# Fitting an antibody Fv to a translation initiation factor

A tryptophan near the end of the target chain sits among leucines and a proline, forming a greasy patch with acidic residues close by. The target is a translation initiation factor from the FCB group of bacteria, possibly just one domain of it. All structures and outcomes here are computed, so experiments could tell a different story.

The target sequence: MSKRQSTGEGWSLTTEDFEEPDDEVVSRPPEDQHIRIRKEKRKKGKVVTIVGDVILAKPDMKDLARALRDALGVGGTAREEFIELQGDCQDRARAWLEKNGWRLR

The starting antibody Fv: VH: QVQLVQSGAEVKKPGASVKVSCKASGYIFKFSPITWVRQAPGQGLEWMGWIYPIDGKTNYAQRLQGRVTMTTDTSTSTAYMELRSLRSDDTAVYYCARIVRIIARGNIAYLDPWGQGTLVTVSS VL: DIQMTQSPSSLSASVGDRVTITCRASQSISKYLNWYQQKPGKAPKLLISAASILQSGVPSRFSGSGSGTDFTLTISSLQPDDFATYYCQQYNSDPFTFGQGTKLEIK

Structure prediction before any mutation:
Amino acid sequence: MSKRQSTGEGWSLTTEDFEEPDDEVVSRPPEDQHIRIRKEKRKKGKVVTIVGDVILAKPDMKDLARALRDALGVGGTAREEFIELQGDCQDRARAWLEKNGWRLR
Amino acid sequence: QVQLVQSGAEVKKPGASVKVSCKASGYIFKFSPITWVRQAPGQGLEWMGWIYPIDGKTNYAQRLQGRVTMTTDTSTSTAYMELRSLRSDDTAVYYCARIVRIIARGNIAYLDPWGQGTLVTVSS
Amino acid sequence: DIQMTQSPSSLSASVGDRVTITCRASQSISKYLNWYQQKPGKAPKLLISAASILQSGVPSRFSGSGSGTDFTLTISSLQPDDFATYYCQQYNSDPFTFGQGTKLEIK
């Protein structure tokens, strides 16, 4: 008798035994993120947009930052756990991320 | 412009293997899964499986388990599908397609774009 | 696996006709169903996602409805460009299965 299923539950490829994991962040897929977008004031009245709580390895974080800079036409920098974008582009960043499959908080 | 461009048509004998490539451009390759779908002449669409380039996770159709392997090369933004132990009923057009997911708008998922298709003919 | 059954398997219709194609899932898939159009020699093209959301660039004569197990694609007034094969696809759970297709031919 064939087995119906497939919620994805039995298909995990997780490896156990992480008693001494390295310091590298393992990227989560866009749909498994809980990204928080906020505005921050900086010196001289400047404003930045923070795309925070991003769980991506460093190369993947740089790729996302590049995509956001290109799509929004703003400057920005990838940091270890967030992306900083110049100016107040919260709404545009949210719209782009949602359109491209990123889960937001 | 998001595009998926597939390798050219192939003619194979029963028992051989075939490996079809699918080169992506216009989006960040590792952030979307790639699915493979085949269509035998005059027939409907048959889902084969998917691979997520970000972590290499795969999910294969049960009837193809043991004969199919999907891989990616993120440095070239290319997905591959290999089908082994070919039979005449594996003759089909093989498509790759990007899975688009949009969770914030009610858990939408669909295939867009599709590659142009790769005809694989298996005959003696 | 969730089996998707389309009706009819084929039909003939004239330009201007209203056409209805149905898709039934073997178990509830909520509204997690897509419709694709395929013309000979070409890859399928997405028409409708999530049972009823029209993809950008798709003419408004196309509409989709349904939830649970029974779904409908409607073309309100057929045009010559609409003669093709139509597929539903569920994405409620892996594997993301397709219906067997409905071929729409000119009468």

Numbering runs sequentially along each chain. Residues marked heavy or light are the antibody's, and all others are the target's. At the start, heavy F31 rests against that tryptophan, W102, along with P30, L56, D60 and L64. The parent sequence is always the best design so far.

1. How does heavy K30R affect the binder? It probably underperforms the parent sequence. Heavy K30, in CDR-H1, lies against D60 and forms a salt bridge with it. Arginine keeps the positive charge, but the variant has no reliable pose to show what goes amiss.

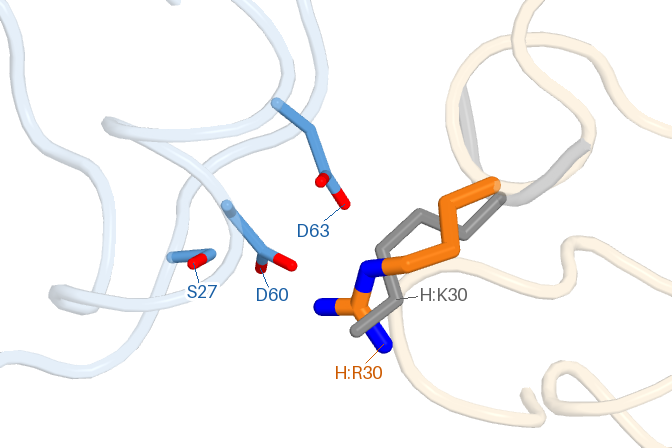
Heavy K30R near target S27, D60 and D63, with the old side chain gray, the new one orange and the target's residues blue. The close-ups each come from a single predicted structure, whose polar contacts are dashed; the text follows the consensus of the predictions, so the two can differ.

2. Do heavy F31L, heavy I102T and light S93A give the target a stronger partner? No, a weaker one is predicted. Heavy F31 fills the hydrophobic patch, whereas heavy I102 only grazes E98 and K99, and light S93 only grazes S6. Losing the aromatic ring is a plausible cause, but with three mutations and no dependable pose, that remains a guess.

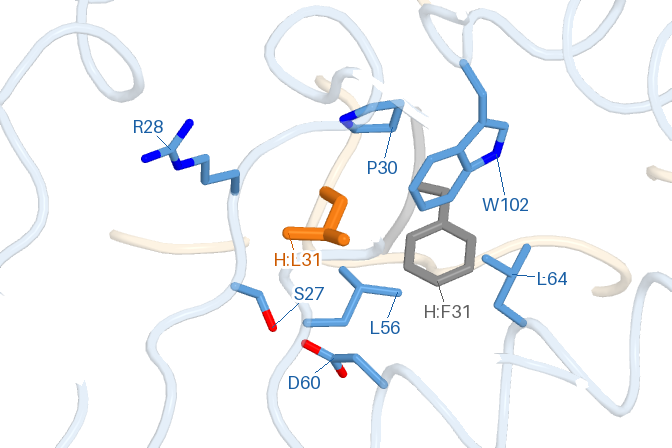
Heavy F31L among target residues including P30, L56, L64 and W102.

3. Following heavy R105E, how does binding compare? It is predicted to improve, and the mutation joins the parent sequence. The CDR-H3 arginine forms a salt bridge with E98, while the glutamate makes no lasting target contact. The pose shifts, and heavy I103 comes to rest on G101. Giving up the bridge may let the loop settle more favorably.

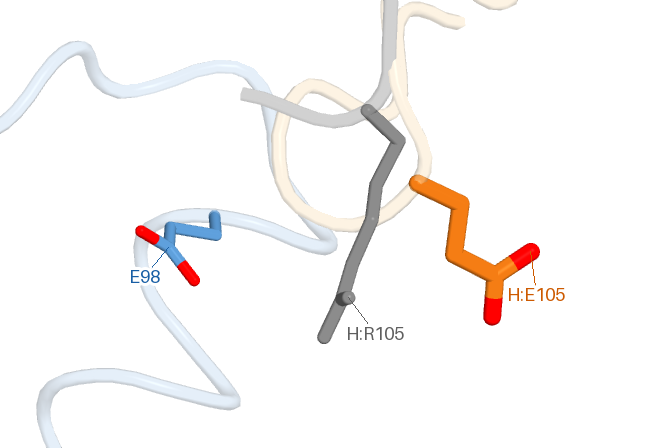
Heavy R105E beside target E98.

4. Would heavy Y52D, R101A and I103L hurt binding? Yes, they are predicted to hurt badly. Heavy Y52, in CDR-H2, covers P29, P30 and E31 and hydrogen-bonds to E31. Heavy R101 and I103 make backbone hydrogen bonds with G101 and E98, respectively. Aspartate at heavy 52 would remove a ring and set a negative charge beside E31, though the variant cannot be placed confidently and no mutation is isolated.

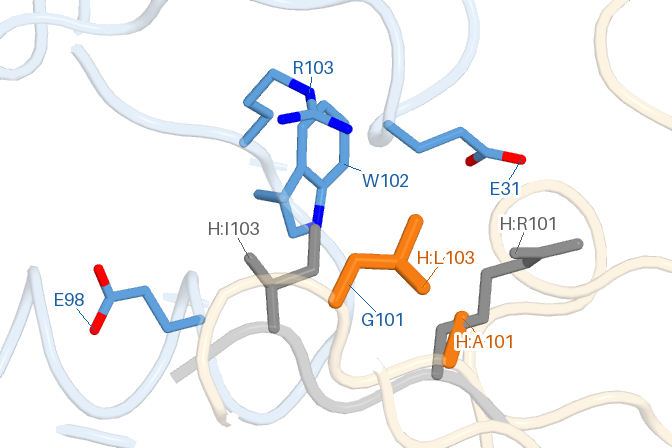
Heavy I103L and R101A near target E31, E98, G101 and R103.

5. What does heavy I102V do to the binder? It probably matches the parent sequence, which stays as it is. Isoleucine leans on K99, and the shorter valine just brushes E98 and K99. That bit of packing seems to be worth little.

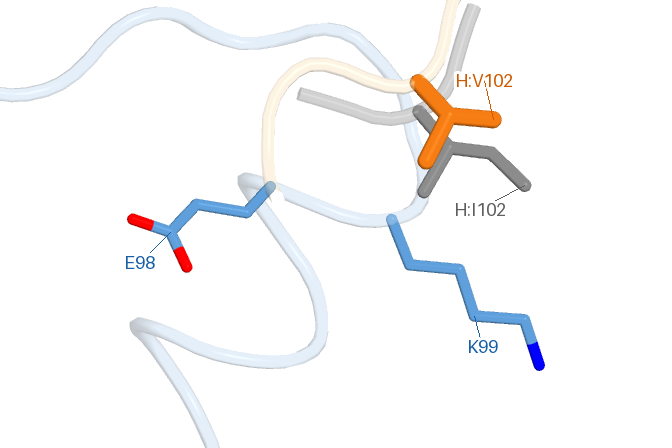
Heavy I102V next to target E98 and K99.

6. Do heavy R101P, heavy I103V and light S93D make a stronger partner? No, a much weaker one, according to the prediction. The antibody adopts a different pose, with heavy V103 against E31 and R103, and light D93 newly against T7. Both CDR-H3 backbone hydrogen bonds, to G101 and E98, disappear. Proline has no amide hydrogen and restricts the backbone, so heavy P101 may disturb the loop, but its share of the loss is unknown.

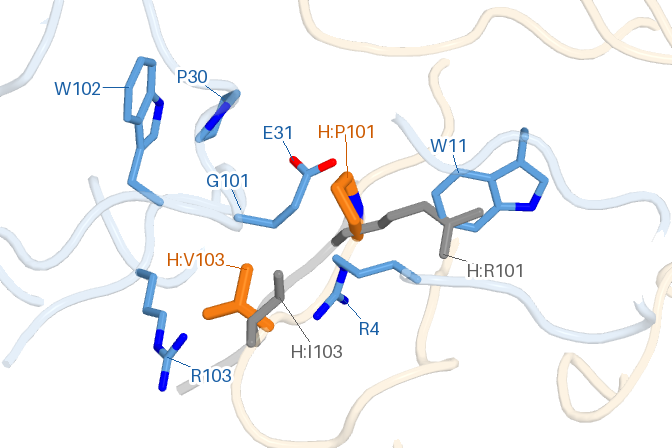
Heavy I103V and R101P with target residues including E31, G101 and R103.

7. With heavy V100R, how does the binder compare? It is expected to bind better, and the mutation is carried forward. The valine has no steady contact with the target, while the longer arginine just reaches K99. Next door, heavy R101 gains packing on E31. Arginine may suit this generally acidic surface, although its own contact is too faint to explain much.

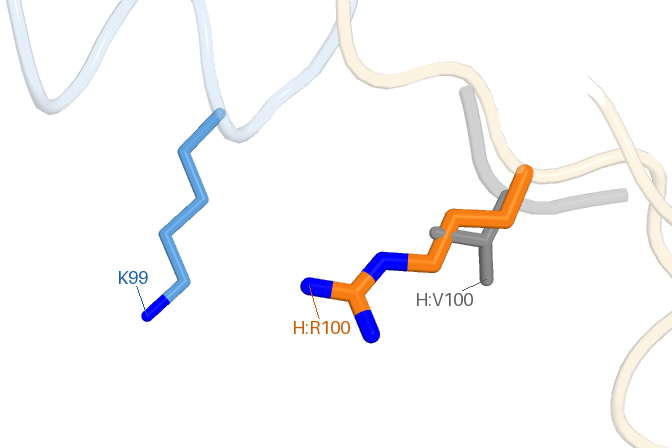
Heavy V100R near target K99.

8. Would heavy I28Y, D55V and R101W weaken the antibody's hold? Yes, they are predicted to. Heavy Y28 rests on A67 and hydrogen-bonds to D70, where isoleucine only skims D63 and A67. Heavy V55 lies along S27, R28 and P29, where aspartate hardly meets P29. Heavy W101 keeps the packing on E31 and the backbone bond to G101, but loses arginine's salt bridge with E31. The added contacts evidently do not make up for what is lost.

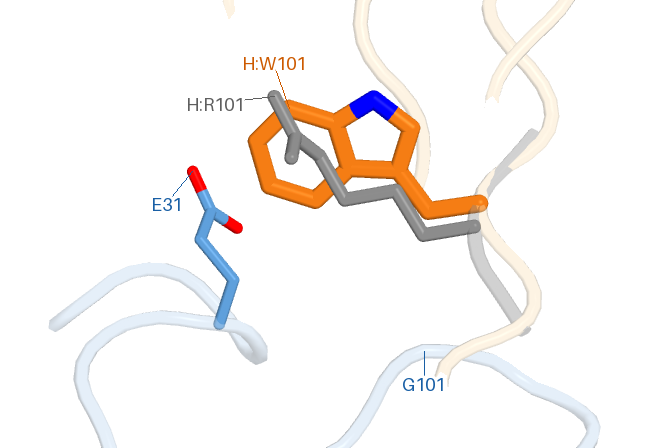
Heavy R101W beside target E31 and G101.

9. How does heavy R101W fare alone? It probably falls short of the parent sequence. Again the packing on E31 and the backbone bond to G101 survive, while the salt bridge goes. This suggests that the charge pair is useful in this pose, and that tryptophan could account for the previous trial's loss.

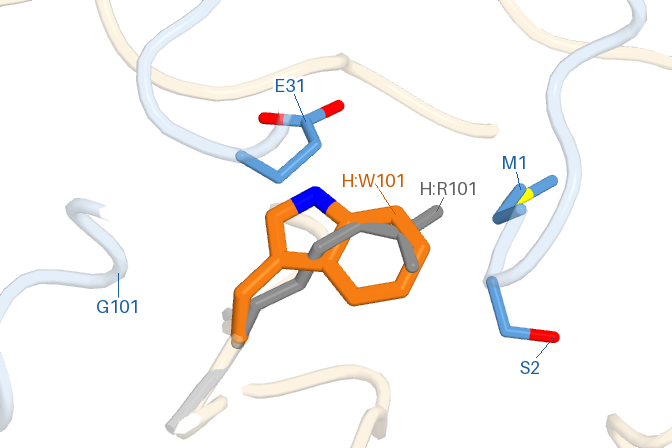
Heavy R101W with target M1, S2, E31 and G101.

10. Does heavy I103P offer the target a stronger partner? Yes, a stronger one is predicted, and it becomes the parent sequence. Isoleucine touches E98 and G101 and makes a backbone bond to E98. Proline gives up that bond and nestles against E31, G101 and R103. As the pose shifts, heavy R100 gains a hydrogen bond to the K99 backbone. Heavy R101 loses its backbone bond to G101, heavy F31 leaves D63, and heavy Y52 leaves P30. A stiffer, well-seated loop may outweigh these losses.

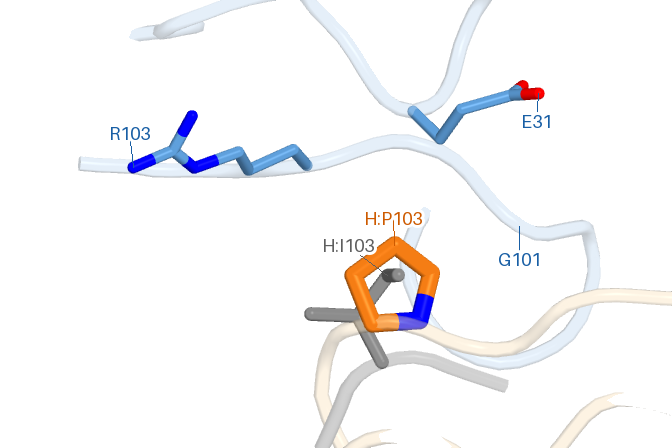
Heavy I103P against target E31, G101 and R103.

11. After heavy R101Y, how does binding compare? It is predicted to be comparable, so the mutation is not kept. By now heavy R101 only grazes E31 and G101, so there is no salt bridge here for an aromatic ring to forfeit. Tyrosine packs against W11 and E31, while heavy K30 loses a salt bridge with D63. The two effects may cancel.

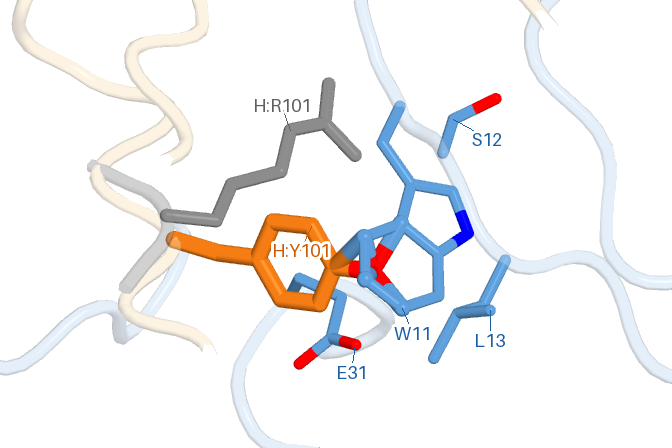
Heavy R101Y near target W11, S12, L13 and E31.

12. Would heavy K30R hurt the current parent sequence? No, the prediction is that it helps, and it is kept. Lysine bridges to D60 and D63, whereas arginine, in a shifted pose, packs on and pairs with D60 alone. These contacts do not explain the gain. The same mutation lost in the first trial, so its value seems to depend on the intervening CDR-H3 changes.

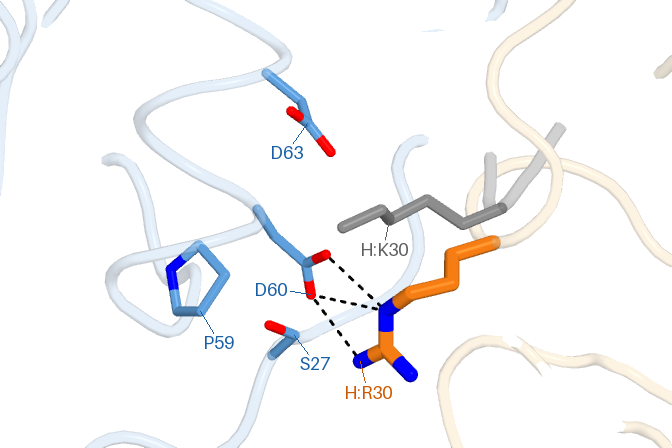
Heavy K30R near target S27, P59, D60 and D63.

13. What is the effect of heavy D55N, I99T and R101N? The variant probably outperforms the parent sequence, and all three are carried forward. The pose shifts, and heavy N55 lightly touches P29, where aspartate has no stable contact. Neither residue at heavy 99 engages the target, and heavy N101 packs on E31 as arginine does. The contacts change too little to explain the gain or credit any one mutation.

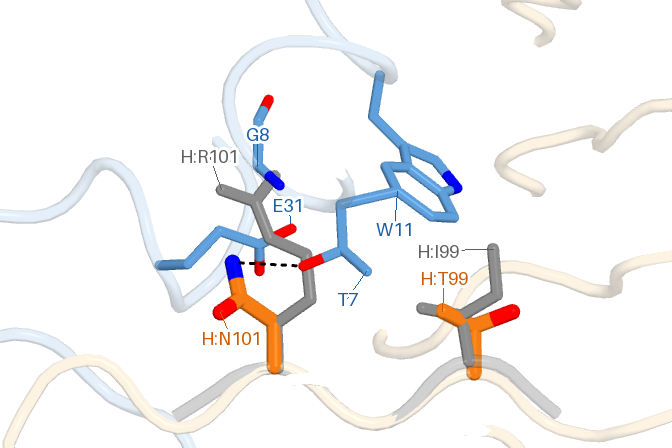
Heavy R101N and I99T with target T7, G8, W11 and E31.

14. Does light N92D make for a stronger partner? No, an equivalent one is predicted, and the parent sequence stands. The CDR-L3 asparagine has no persistent contact, and aspartate only brushes R4, without forming a salt bridge. The pose shifts and light Y91 also meets R4, but these contacts near the target's N-terminus appear to add little.

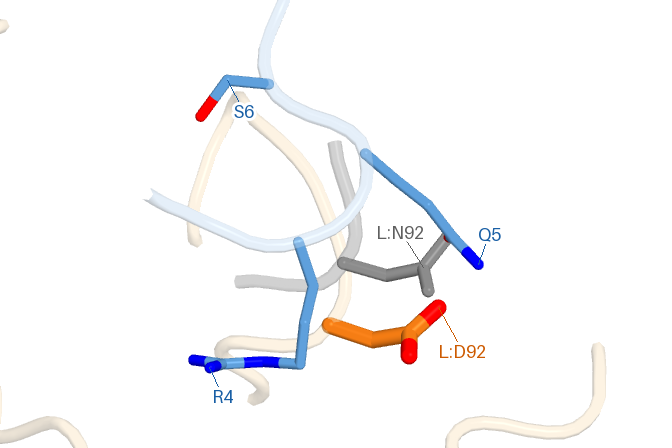
Light N92D near target R4, Q5 and S6.

15. Following heavy I54V, R100W and P103T, how does the binder compare? It is predicted to bind far worse. In the parent sequence, heavy I54 packs on S27 and P29, heavy R100 hydrogen-bonds to the K99 backbone, and heavy P103 sits against E31, G101 and R103. No trustworthy pose emerges for the variant. Replacing two residues that each helped individually is a likely cause, though the trial cannot separate the three mutations.

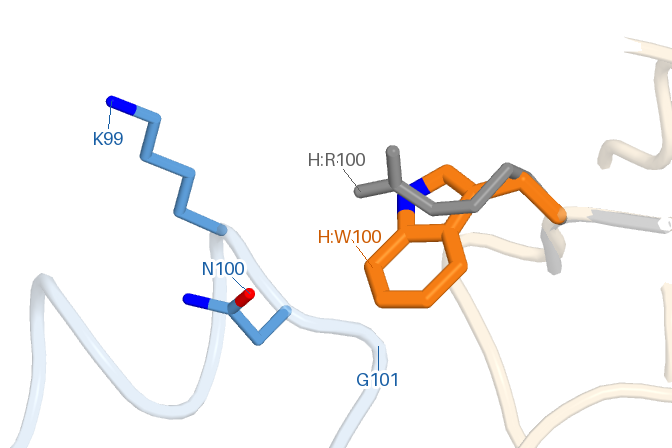
Heavy R100W near target K99, N100 and G101.

The best design comes from trial 13 and carries heavy K30R, D55N, I99T, V100R, R101N, I103P and R105E. It is predicted to bind far better than the starting antibody, with a confidently modelled interface.

Its sequence: VH: QVQLVQSGAEVKKPGASVKVSCKASGYIFRFSPITWVRQAPGQGLEWMGWIYPINGKTNYAQRLQGRVTMTTDTSTSTAYMELRSLRSDDTAVYYCARTRNIPAEGNIAYLDPWGQGTLVTVSS VL: DIQMTQSPSSLSASVGDRVTITCRASQSISKYLNWYQQKPGKAPKLLISAASILQSGVPSRFSGSGSGTDFTLTISSLQPDDFATYYCQQYNSDPFTFGQGTKLEIK

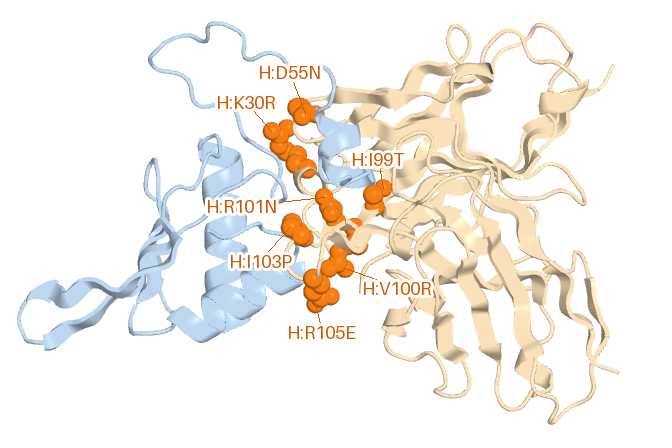
The whole final complex, with the target pale blue, the binder pale orange and side chains that differ from the start as orange spheres.

What does this target want? The predictions favor an interface carried mostly by the heavy chain. Heavy F31 puts an aromatic ring into the patch around L56, L64 and W102, flanked by heavy I28 on D63 and a positive residue at heavy 30 paired with D60. Heavy Y52 and I54 cover P29, with the tyrosine hydrogen-bonding to E31. These positions, apart from heavy 30, were changed only in combinations, so the case for them rests largely on their contacts.

In CDR-H3, the predictions favor arginine at heavy 100 reaching the K99 backbone, proline at heavy 103 against E31, G101 and R103, and glutamate over arginine at heavy 105. Small heavy A104 rests on E98. Heavy 101 packs on E31 and accepts asparagine or tyrosine in the later poses. The light chain contributes mainly through light F96 on W11.

The models argue against tryptophan at heavy 101 where it displaces a salt bridge, and against combinations that strip out the rings at heavy 31 or 52 or replace heavy R100 and P103. They also give little reason to chase contacts for their own sake, since extra touches near the target's N-terminus bring no predicted gain.